The site on this target, a Methylobacteriaceae protein containing an Mrr-like restriction system N-terminal domain, poses a problem of mixed chemistry. Its helices and loops present leucines, methionines and alanines, interspersed with charged side chains and exposed backbone groups. A binder has to cover the greasy surface without stranding polar groups away from water.

The target sequence, which may be one domain of the protein: MVSVHPRESAAADVRALLDEMAAGVMPSRERMTGVLEGALAVLAYEPPPRDPAPELLRALALMVGDPRIVSTGDLGRSLDGMLNTERACSLGGNRMRQMLARGWVVRERFARWAVTPEGRAEHERRAGAVPASDVAPG

The starting design, a three-helix minibinder of 74 residues: MEELRKRLEELHPKFDRAKRELAASGGSSPGVKKVYSVMFDFLEVVARMLPMERSELEKEIRFIRAWKEWVMSQ

Co-folded model of the target and the binder:
Amino acid sequence: MVSVHPRESAAADVRALLDEMAAGVMPSRERMTGVLEGALAVLAYEPPPRDPAPELLRALALMVGDPRIVSTGDLGRSLDGMLNTERACSLGGNRMRQMLARGWVVRERFARWAVTPEGRAEHERRAGAVPASDVAPG
Amino acid sequence: MEELRKRLEELHPKFDRAKRELAASGGSSPGVKKVYSVMFDFLEVVARMLPMERSELEKEIRFIRAWKEWVMSQ
């Protein structure tokens, strides 16, 4: 089975929503939320840079090491505890979308993100690349 | 397209916040209006970024804006 292209699928969902509105039907909040969040995930996709920024790797490490970090706000405040809620959510959301593009996290439901097996493996691979305890005495 | 992506990054936390505030208020009428207001702004940006038919897009934007005005006036 060939998958429908994500952008075309998102466009079809948005088109259906707009057709309902044009016909005078108010979309439910739940329907709009599903369509908009689906489109956001597609529209935030970018090819990942070859080398991830150090701050992105730190975000991955935080999520791997602390299962209580599940929302964009949780992540943002863990990255910078001085941020207010709005700025923390913005920072965490930026990092979540970048990790999503690399396949390191998924959005399980509204406001809940989880590390994938690929994300966990990537973190472990990078943590093993610098055996700091073996090198530090030098 | 970069300007639209920046707009989405601004709208996403507003959307999340509006939903949380509505839930905290127990579904109040001002909270519902606020959620719909943000959702309509979000929908307009999304519609401009997705591969949609150009000739129909401006008509759809007019409907989105008309619905927003109606909701906010109630």
């Amino acid at each position: 089975m060939v998958s429908v292209h994500p952008r075309e699928s998102a466009a079809a969902d948005v088109r259906a929503l707009l057709d309902e509105m044009a016909a005078g039907v108010m979309p439910s909040r739940e329907r709009m939320t599903g369509v908009l969040e689906g489109a956001l995930a597609v529209l935030a996709y970018e090819p990942p840079p070859r080398d991830p920024a150090p701050e992105l790797l730190r975000a991955l490490a935080l999520m791997v090491g602390d299962p209580r970090i599940v929302s964009t706000g949780d992540l943002g405040r863990s990255l910078d505890g001085m941020l207010n809620t709005e700025r923390a959510c913005s920072l965490g959301g930026n990092r979540m979308r970048q990790m999503l593009a690399r396949g390191w996290v998924v959005r399980e439901r509204f406001a809940r993100w989880a590390v994938t097996p690929e994300g966990r493996a990537e973190h472990e691979r990078r943590a093993g690349a610098v055996p700091a305890s073996d090198v530090a005495p030098g | 397209m970069e300007e639209l992506r920046k707009r989405l990054e601004e709208l996403h936390p507003k959307f999340d916040r509006a939903k949380r505030e509505l839930a905290a208020s127990g579904g109040s009428s001002p909270g519902v209006k606020k959620v719909y207001s943000v959702m309509f702004d979000f929908l307009e940006v999304v519609a401009r970024m997705l591969p949609m038919e150009r000739s129909e897009l401006e008509k759809e934007i007019r409907f989105i804006r008309a619905w927003k005005e109606w909701v906010m006036s109630q």

Nothing here is measured in an experiment: structures and effects on binding are all computed. Each candidate makes a substitution in the working design, the best binder so far, and is compared with it.

## Candidate 1: H12L

H12, on the binder's first helix, rests against target L40. Replacing it with leucine is expected to hurt binding, and the variant has no reliable placement on the target. Leucine looks like a natural partner for another leucine, so the histidine's flat shape or polarity may supply something that hydrophobicity alone cannot.

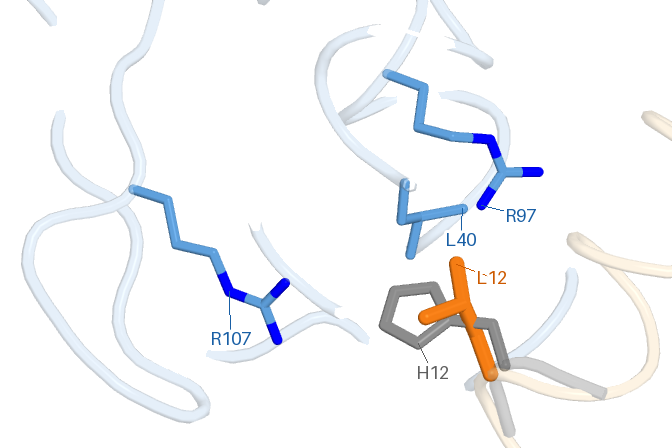
H12L, overlaid on the earlier pose near target L40, R97 and R107, with the old side chain gray, the new one orange and target residues blue. The close-ups each come from a single predicted structure, whose polar contacts are dashed; the text counts only contacts that most of the models share.

## Candidate 2: K19E

Farther along the first helix, K19 forms a salt bridge with target E37 and touches target F110. With glutamate here, predicted affinity falls. The arrangement of the complex becomes uncertain, probably because reversing the charge turns attraction to E37 into repulsion.

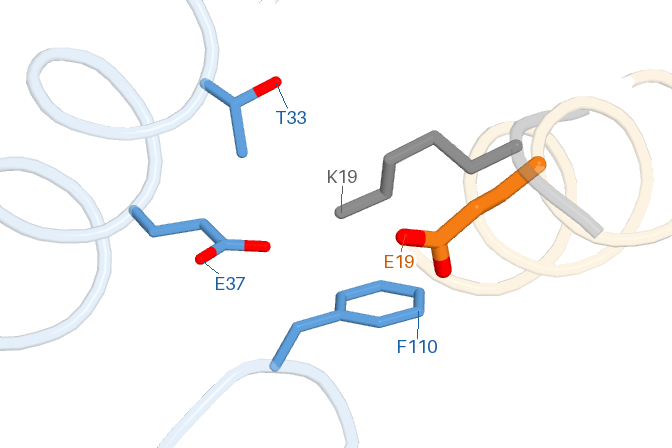
K19E, overlaid on the earlier pose beside target T33, E37 and F110.

## Candidate 3: E9R

E9, also on the first helix, only grazes target R97. Arginine is predicted to improve binding greatly, and E9R enters the working design.

The new side chain hydrogen-bonds to the backbone of target A44 and lies against target Y45. Binder R5 also gains contacts with target Y45 and E46, including a hydrogen bond to the Y45 backbone. Arginine is long and can donate hydrogen bonds to the free carbonyls at a helix end, which plausibly secures this edge of the interface.

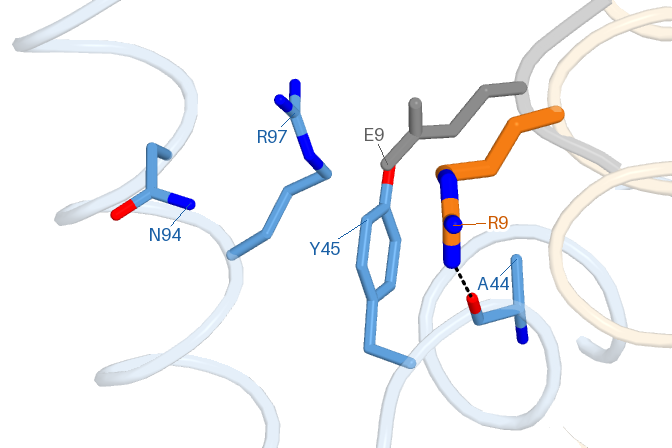
E9R with target A44, Y45, N94 and R97.

## Candidate 4: P51Y

P51, in the loop after the binder's second helix, makes a hydrogen bond through its backbone to target R15. A tyrosine here comes out behind in the prediction. It touches target A11 and V14 and bonds to the A11 backbone, but binder R5 loses its hold on target Y45 and E46. That loss, or the loss of proline's rigidity, may outweigh the local gains.

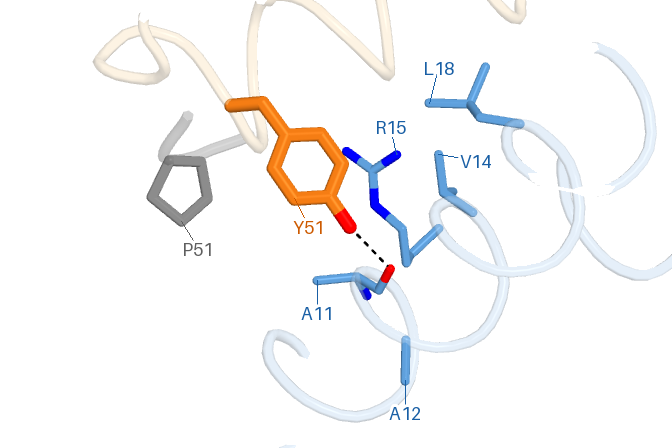
P51Y among target A11, V14, R15 and L18.

## Candidate 5: Y36D

On the second helix, Y36 lies against target M26, R29 and M32 and hydrogen-bonds to the R29 backbone. Predicted affinity is far lower with aspartate. D36 forms a salt bridge with R29, but the methionine contacts disappear and the binder shifts on the target. A charge pair seems a poor exchange for a ring that covers nonpolar surface.

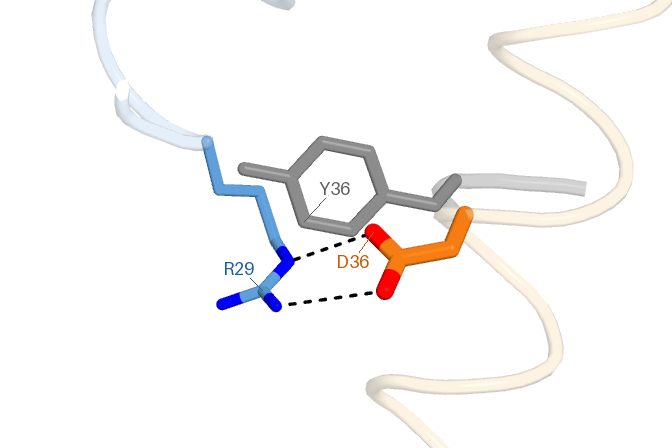
Y36D beside target R29.

## Candidate 6: R5P

R5, near the start of the first helix, touches target A44, Y45 and E46 and bonds to the Y45 backbone. Changing it to proline is predicted to impair binding. P5 keeps only the A44 contact. Proline lacks arginine's reach and hydrogen-bond donors, which likely explains the decline, and it may also disturb the helix.

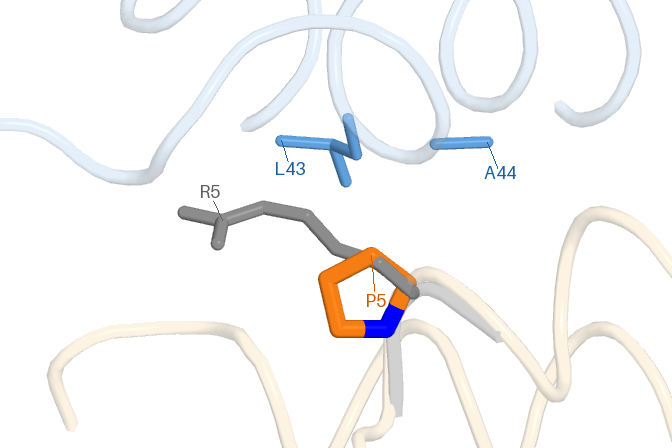
R5P near target L43 and A44.

## Candidate 7: L50K

The binder's loop residue L50 nestles against target A11 and V14. When it becomes lysine, predicted affinity falls steeply, and no dependable model of the complex emerges. These small nonpolar partners offer nothing to balance a charge, so the probable cost lies in drawing lysine out of water.

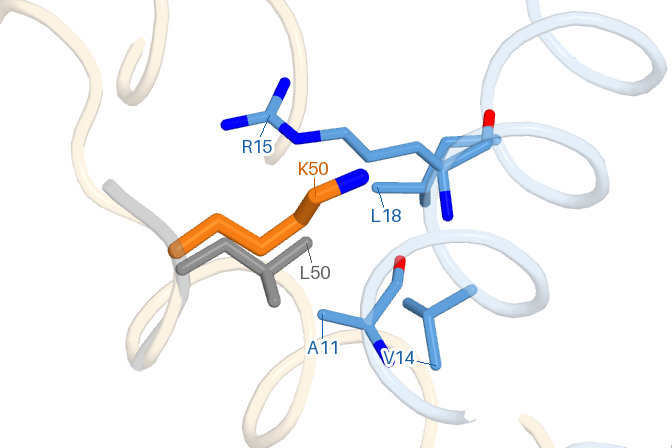
L50K, overlaid on the earlier pose near target A11, V14, R15 and L18.

## Candidate 8: R5Y

This candidate puts tyrosine in place of R5, the arginine that spans target A44, Y45 and E46. It comes out far behind in the prediction, with no well-defined binding mode. Taken with the proline variant, this suggests that the position benefits from a flexible, positively charged hydrogen-bond donor, which neither ring can mimic.

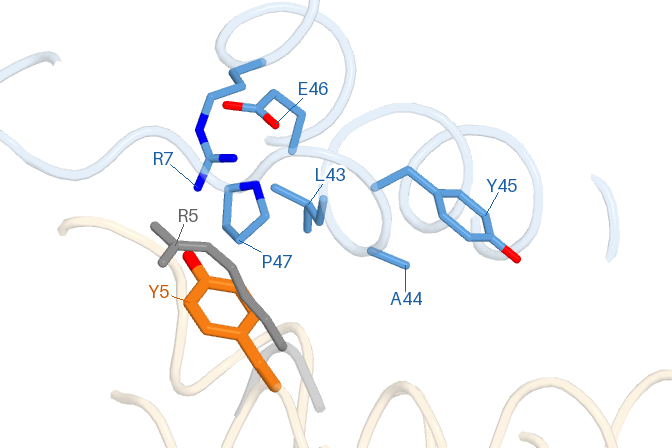
R5Y with target R7, L43, A44, Y45 and E46.

## Candidate 9: L8Y

L8 on the first helix fits against target L40, L43 and A44. Enlarging it to tyrosine is expected to hurt. The ring still meets L40 and L43 but loses A44, while binder R5 loses contact with target A44 and Y45. The extra bulk may push this end of the helix out of position.

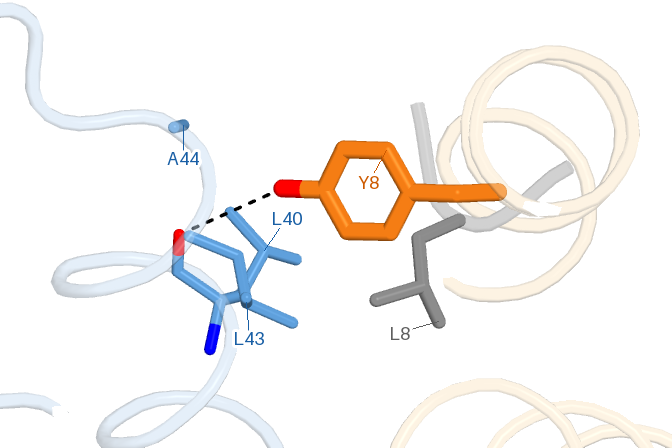
L8Y facing target L40, L43 and A44.

## Candidate 10: Y36Q

Glutamine now replaces binder Y36, whose ring covers target M26, R29 and M32. The substitution is predicted to impair binding severely, and the binder's position becomes uncertain. Since a neutral amide shares aspartate's fate, negative charge is unlikely to be the whole explanation. Both variants give up the broad aromatic surface.

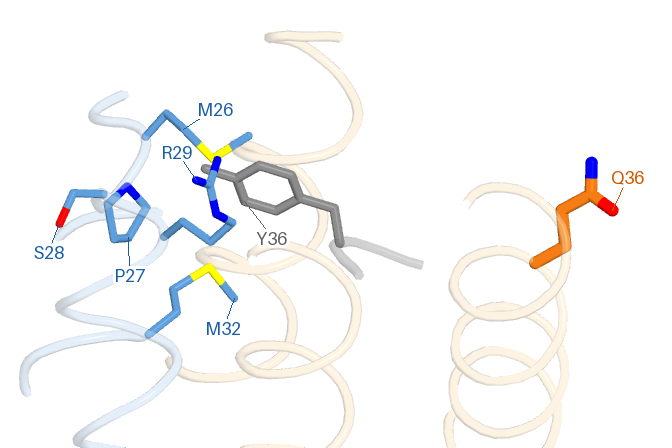
Y36Q, overlaid on the earlier pose near target M26, P27, R29 and M32.

## Candidate 11: F15M

F15 on the first helix touches target T33. With methionine in its place, predicted affinity is about the same, and the working design keeps phenylalanine. M15 makes no consistent contact with the target, while contacts elsewhere are both gained and lost. The ring's contact with T33 appears to contribute little.

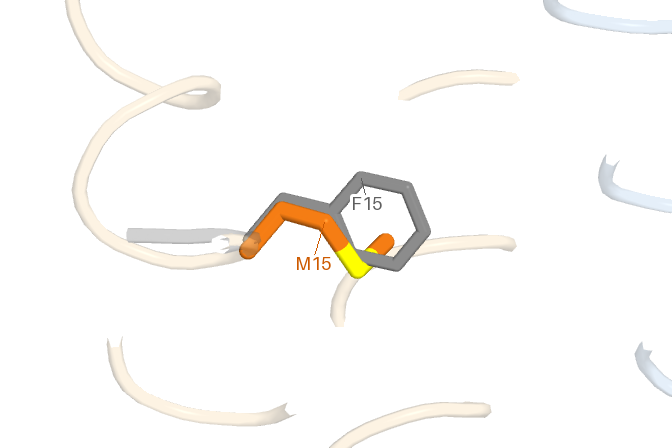
F15M, with no target residue close enough to be drawn.

## Candidate 12: M39Q

M39 on the second helix meets target R29, M32 and L36. Glutamine comes out roughly level in the prediction and is not carried forward. It keeps those partners and adds hydrogen bonds to target T33 and the R29 backbone. The new bonds may only repay the cost of separating the amide from water.

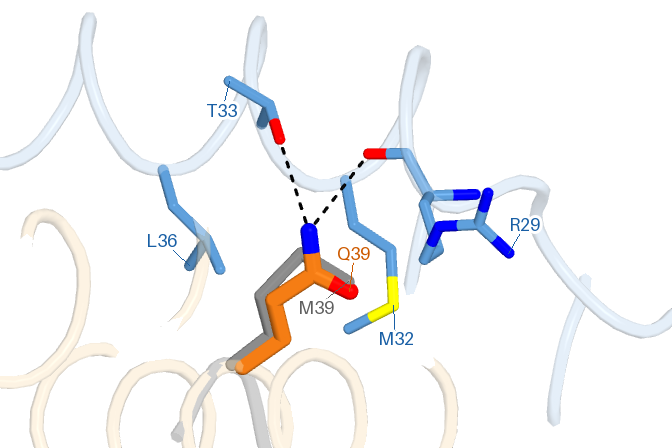
M39Q among target R29, M32, T33 and L36.

## Candidate 13: A47F

A47, late in the second helix, has only glancing contact with target L18. Predicted affinity is much lower with phenylalanine, and the variant cannot be placed with any certainty. Sparse contact need not mean an empty cavity: alanine may occupy a tight spot where a ring would crowd the target or the binder's own helices.

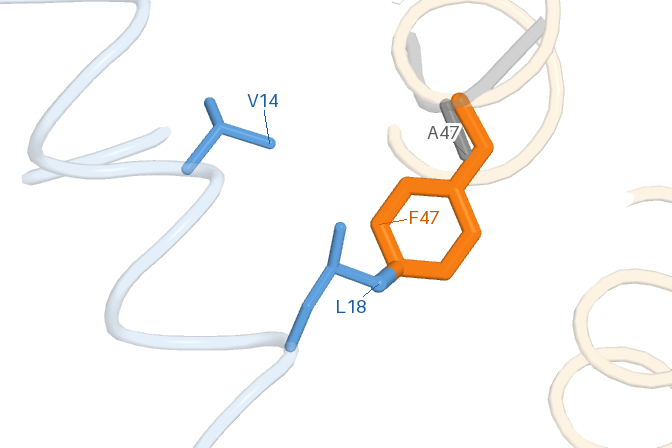
A47F near target V14 and L18.

## Candidate 14: E60Y

On the third helix, E60 sits close to another negative charge, target D19. Predicted affinity rises with tyrosine, so E60Y joins E9R in the working design.

Y60 lies against target L18 and hydrogen-bonds to D19. The gain probably combines relief from repulsion with a good match to this mixed surface, offering a ring to the leucine and a hydroxyl to the carboxylate.

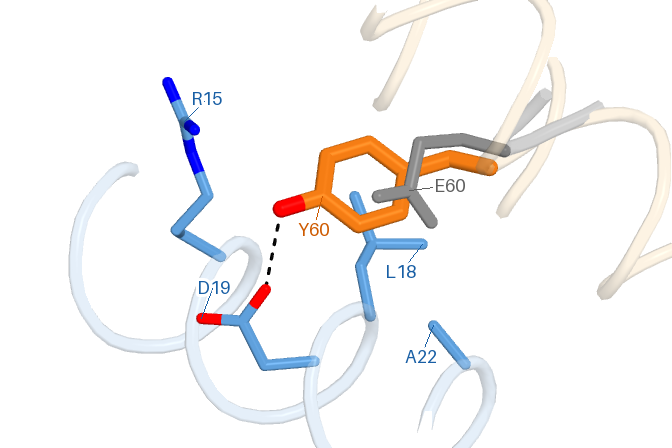
E60Y with target R15, L18, D19 and A22.

## Candidate 15: F42I

F42 on the second helix presses against target L36 and L40. The smaller isoleucine is expected to help, and F42I is carried forward.

I42 touches the same leucines, so its partners alone do not explain the gain. Elsewhere, binder H12 gains a hydrogen bond to target Y45, and binder F15 reaches target L40. Less bulk at position 42 may let the first helix settle more snugly.

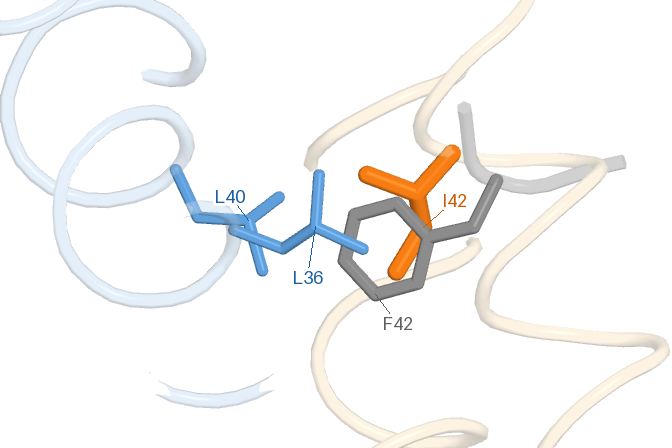
F42I against target L36 and L40.

## Candidate 16: I42V

Valine trims one carbon from binder I42, which contacts target L36 and L40. Predicted affinity hardly changes, and isoleucine stays. V42 still reaches both leucines, consistent with a position that suits a compact, branched hydrophobic side chain without demanding an exact size.

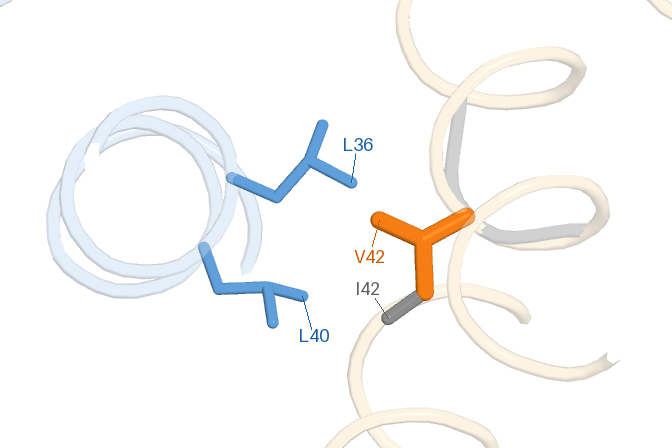
I42V against target L36 and L40.

## Candidate 17: M52Y

M52, in the loop before the binder's third helix, just brushes target R15. Tyrosine here is predicted to impair binding. Y52 touches target A11, V14, R15 and L18 and bonds to the backbones of A11 and R15, while binder P51 loses its backbone hydrogen bond to R15. The added contacts do not account for the decline, though accommodating the ring may strain the loop.

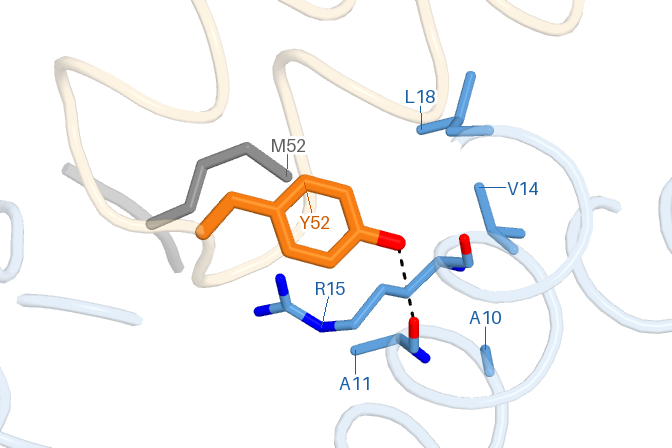
M52Y among target A11, V14, R15 and L18.

## Candidate 18: W67V

W67 on the third helix spreads across target M21, G24, V25 and M26 and hydrogen-bonds to the M21 backbone. Valine comes out behind in the prediction. It retains the methionine contacts but loses G24, V25 and the hydrogen bond. Tryptophan's wide ring and NH donor likely suit this target loop better than a small aliphatic group.

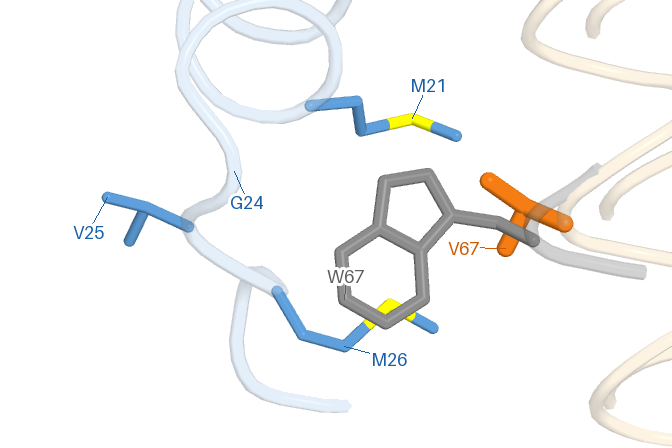
W67V beside target M21, G24, V25 and M26.

## The resulting design and what the target favors

The best design overall carries E9R+F42I+E60Y. Its predicted affinity is far higher than that of the start, and its interface is modelled with confidence.

Its sequence: MEELRKRLRELHPKFDRAKRELAASGGSSPGVKKVYSVMFDILEVVARMLPMERSELEKYIRFIRAWKEWVMSQ

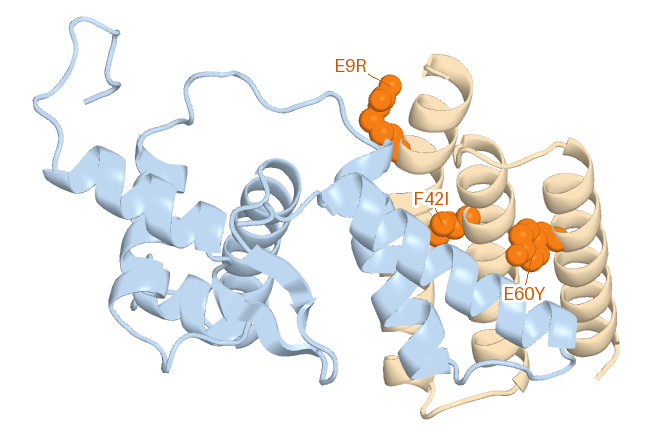
The whole final complex, with the target pale blue, the binder pale orange and side chains that differ from the start as orange spheres.

The predictions favor a hydrophobic center built on the binder's second helix. Position 36 does best with an aromatic ring over target M26 and M32, position 42 with isoleucine or valine against target L36 and L40, and loop position 50 with a nonpolar side chain at target A11 and V14. Leucine at 8 and tryptophan at 67 extend this surface from the flanking helices. Binder F40, L43 and V46 also line the modelled interface, though no candidate tests them. Positions 15 and 39 tolerate methionine and glutamine, respectively.

Around the rim, the predictions favor side chains matched to nearby polar groups: arginines at binder positions 5 and 9 near target A44 and Y45, histidine at 12 by target L40 and Y45, lysine at 19 opposite target E37, and tyrosine at 60 across target L18 and D19.

They disfavor acids facing the target's acids, charged or small polar residues in place of binder Y36 or L50, and new aromatic rings at binder positions 5, 8, 47, 51 and 52, even where a ring adds contacts.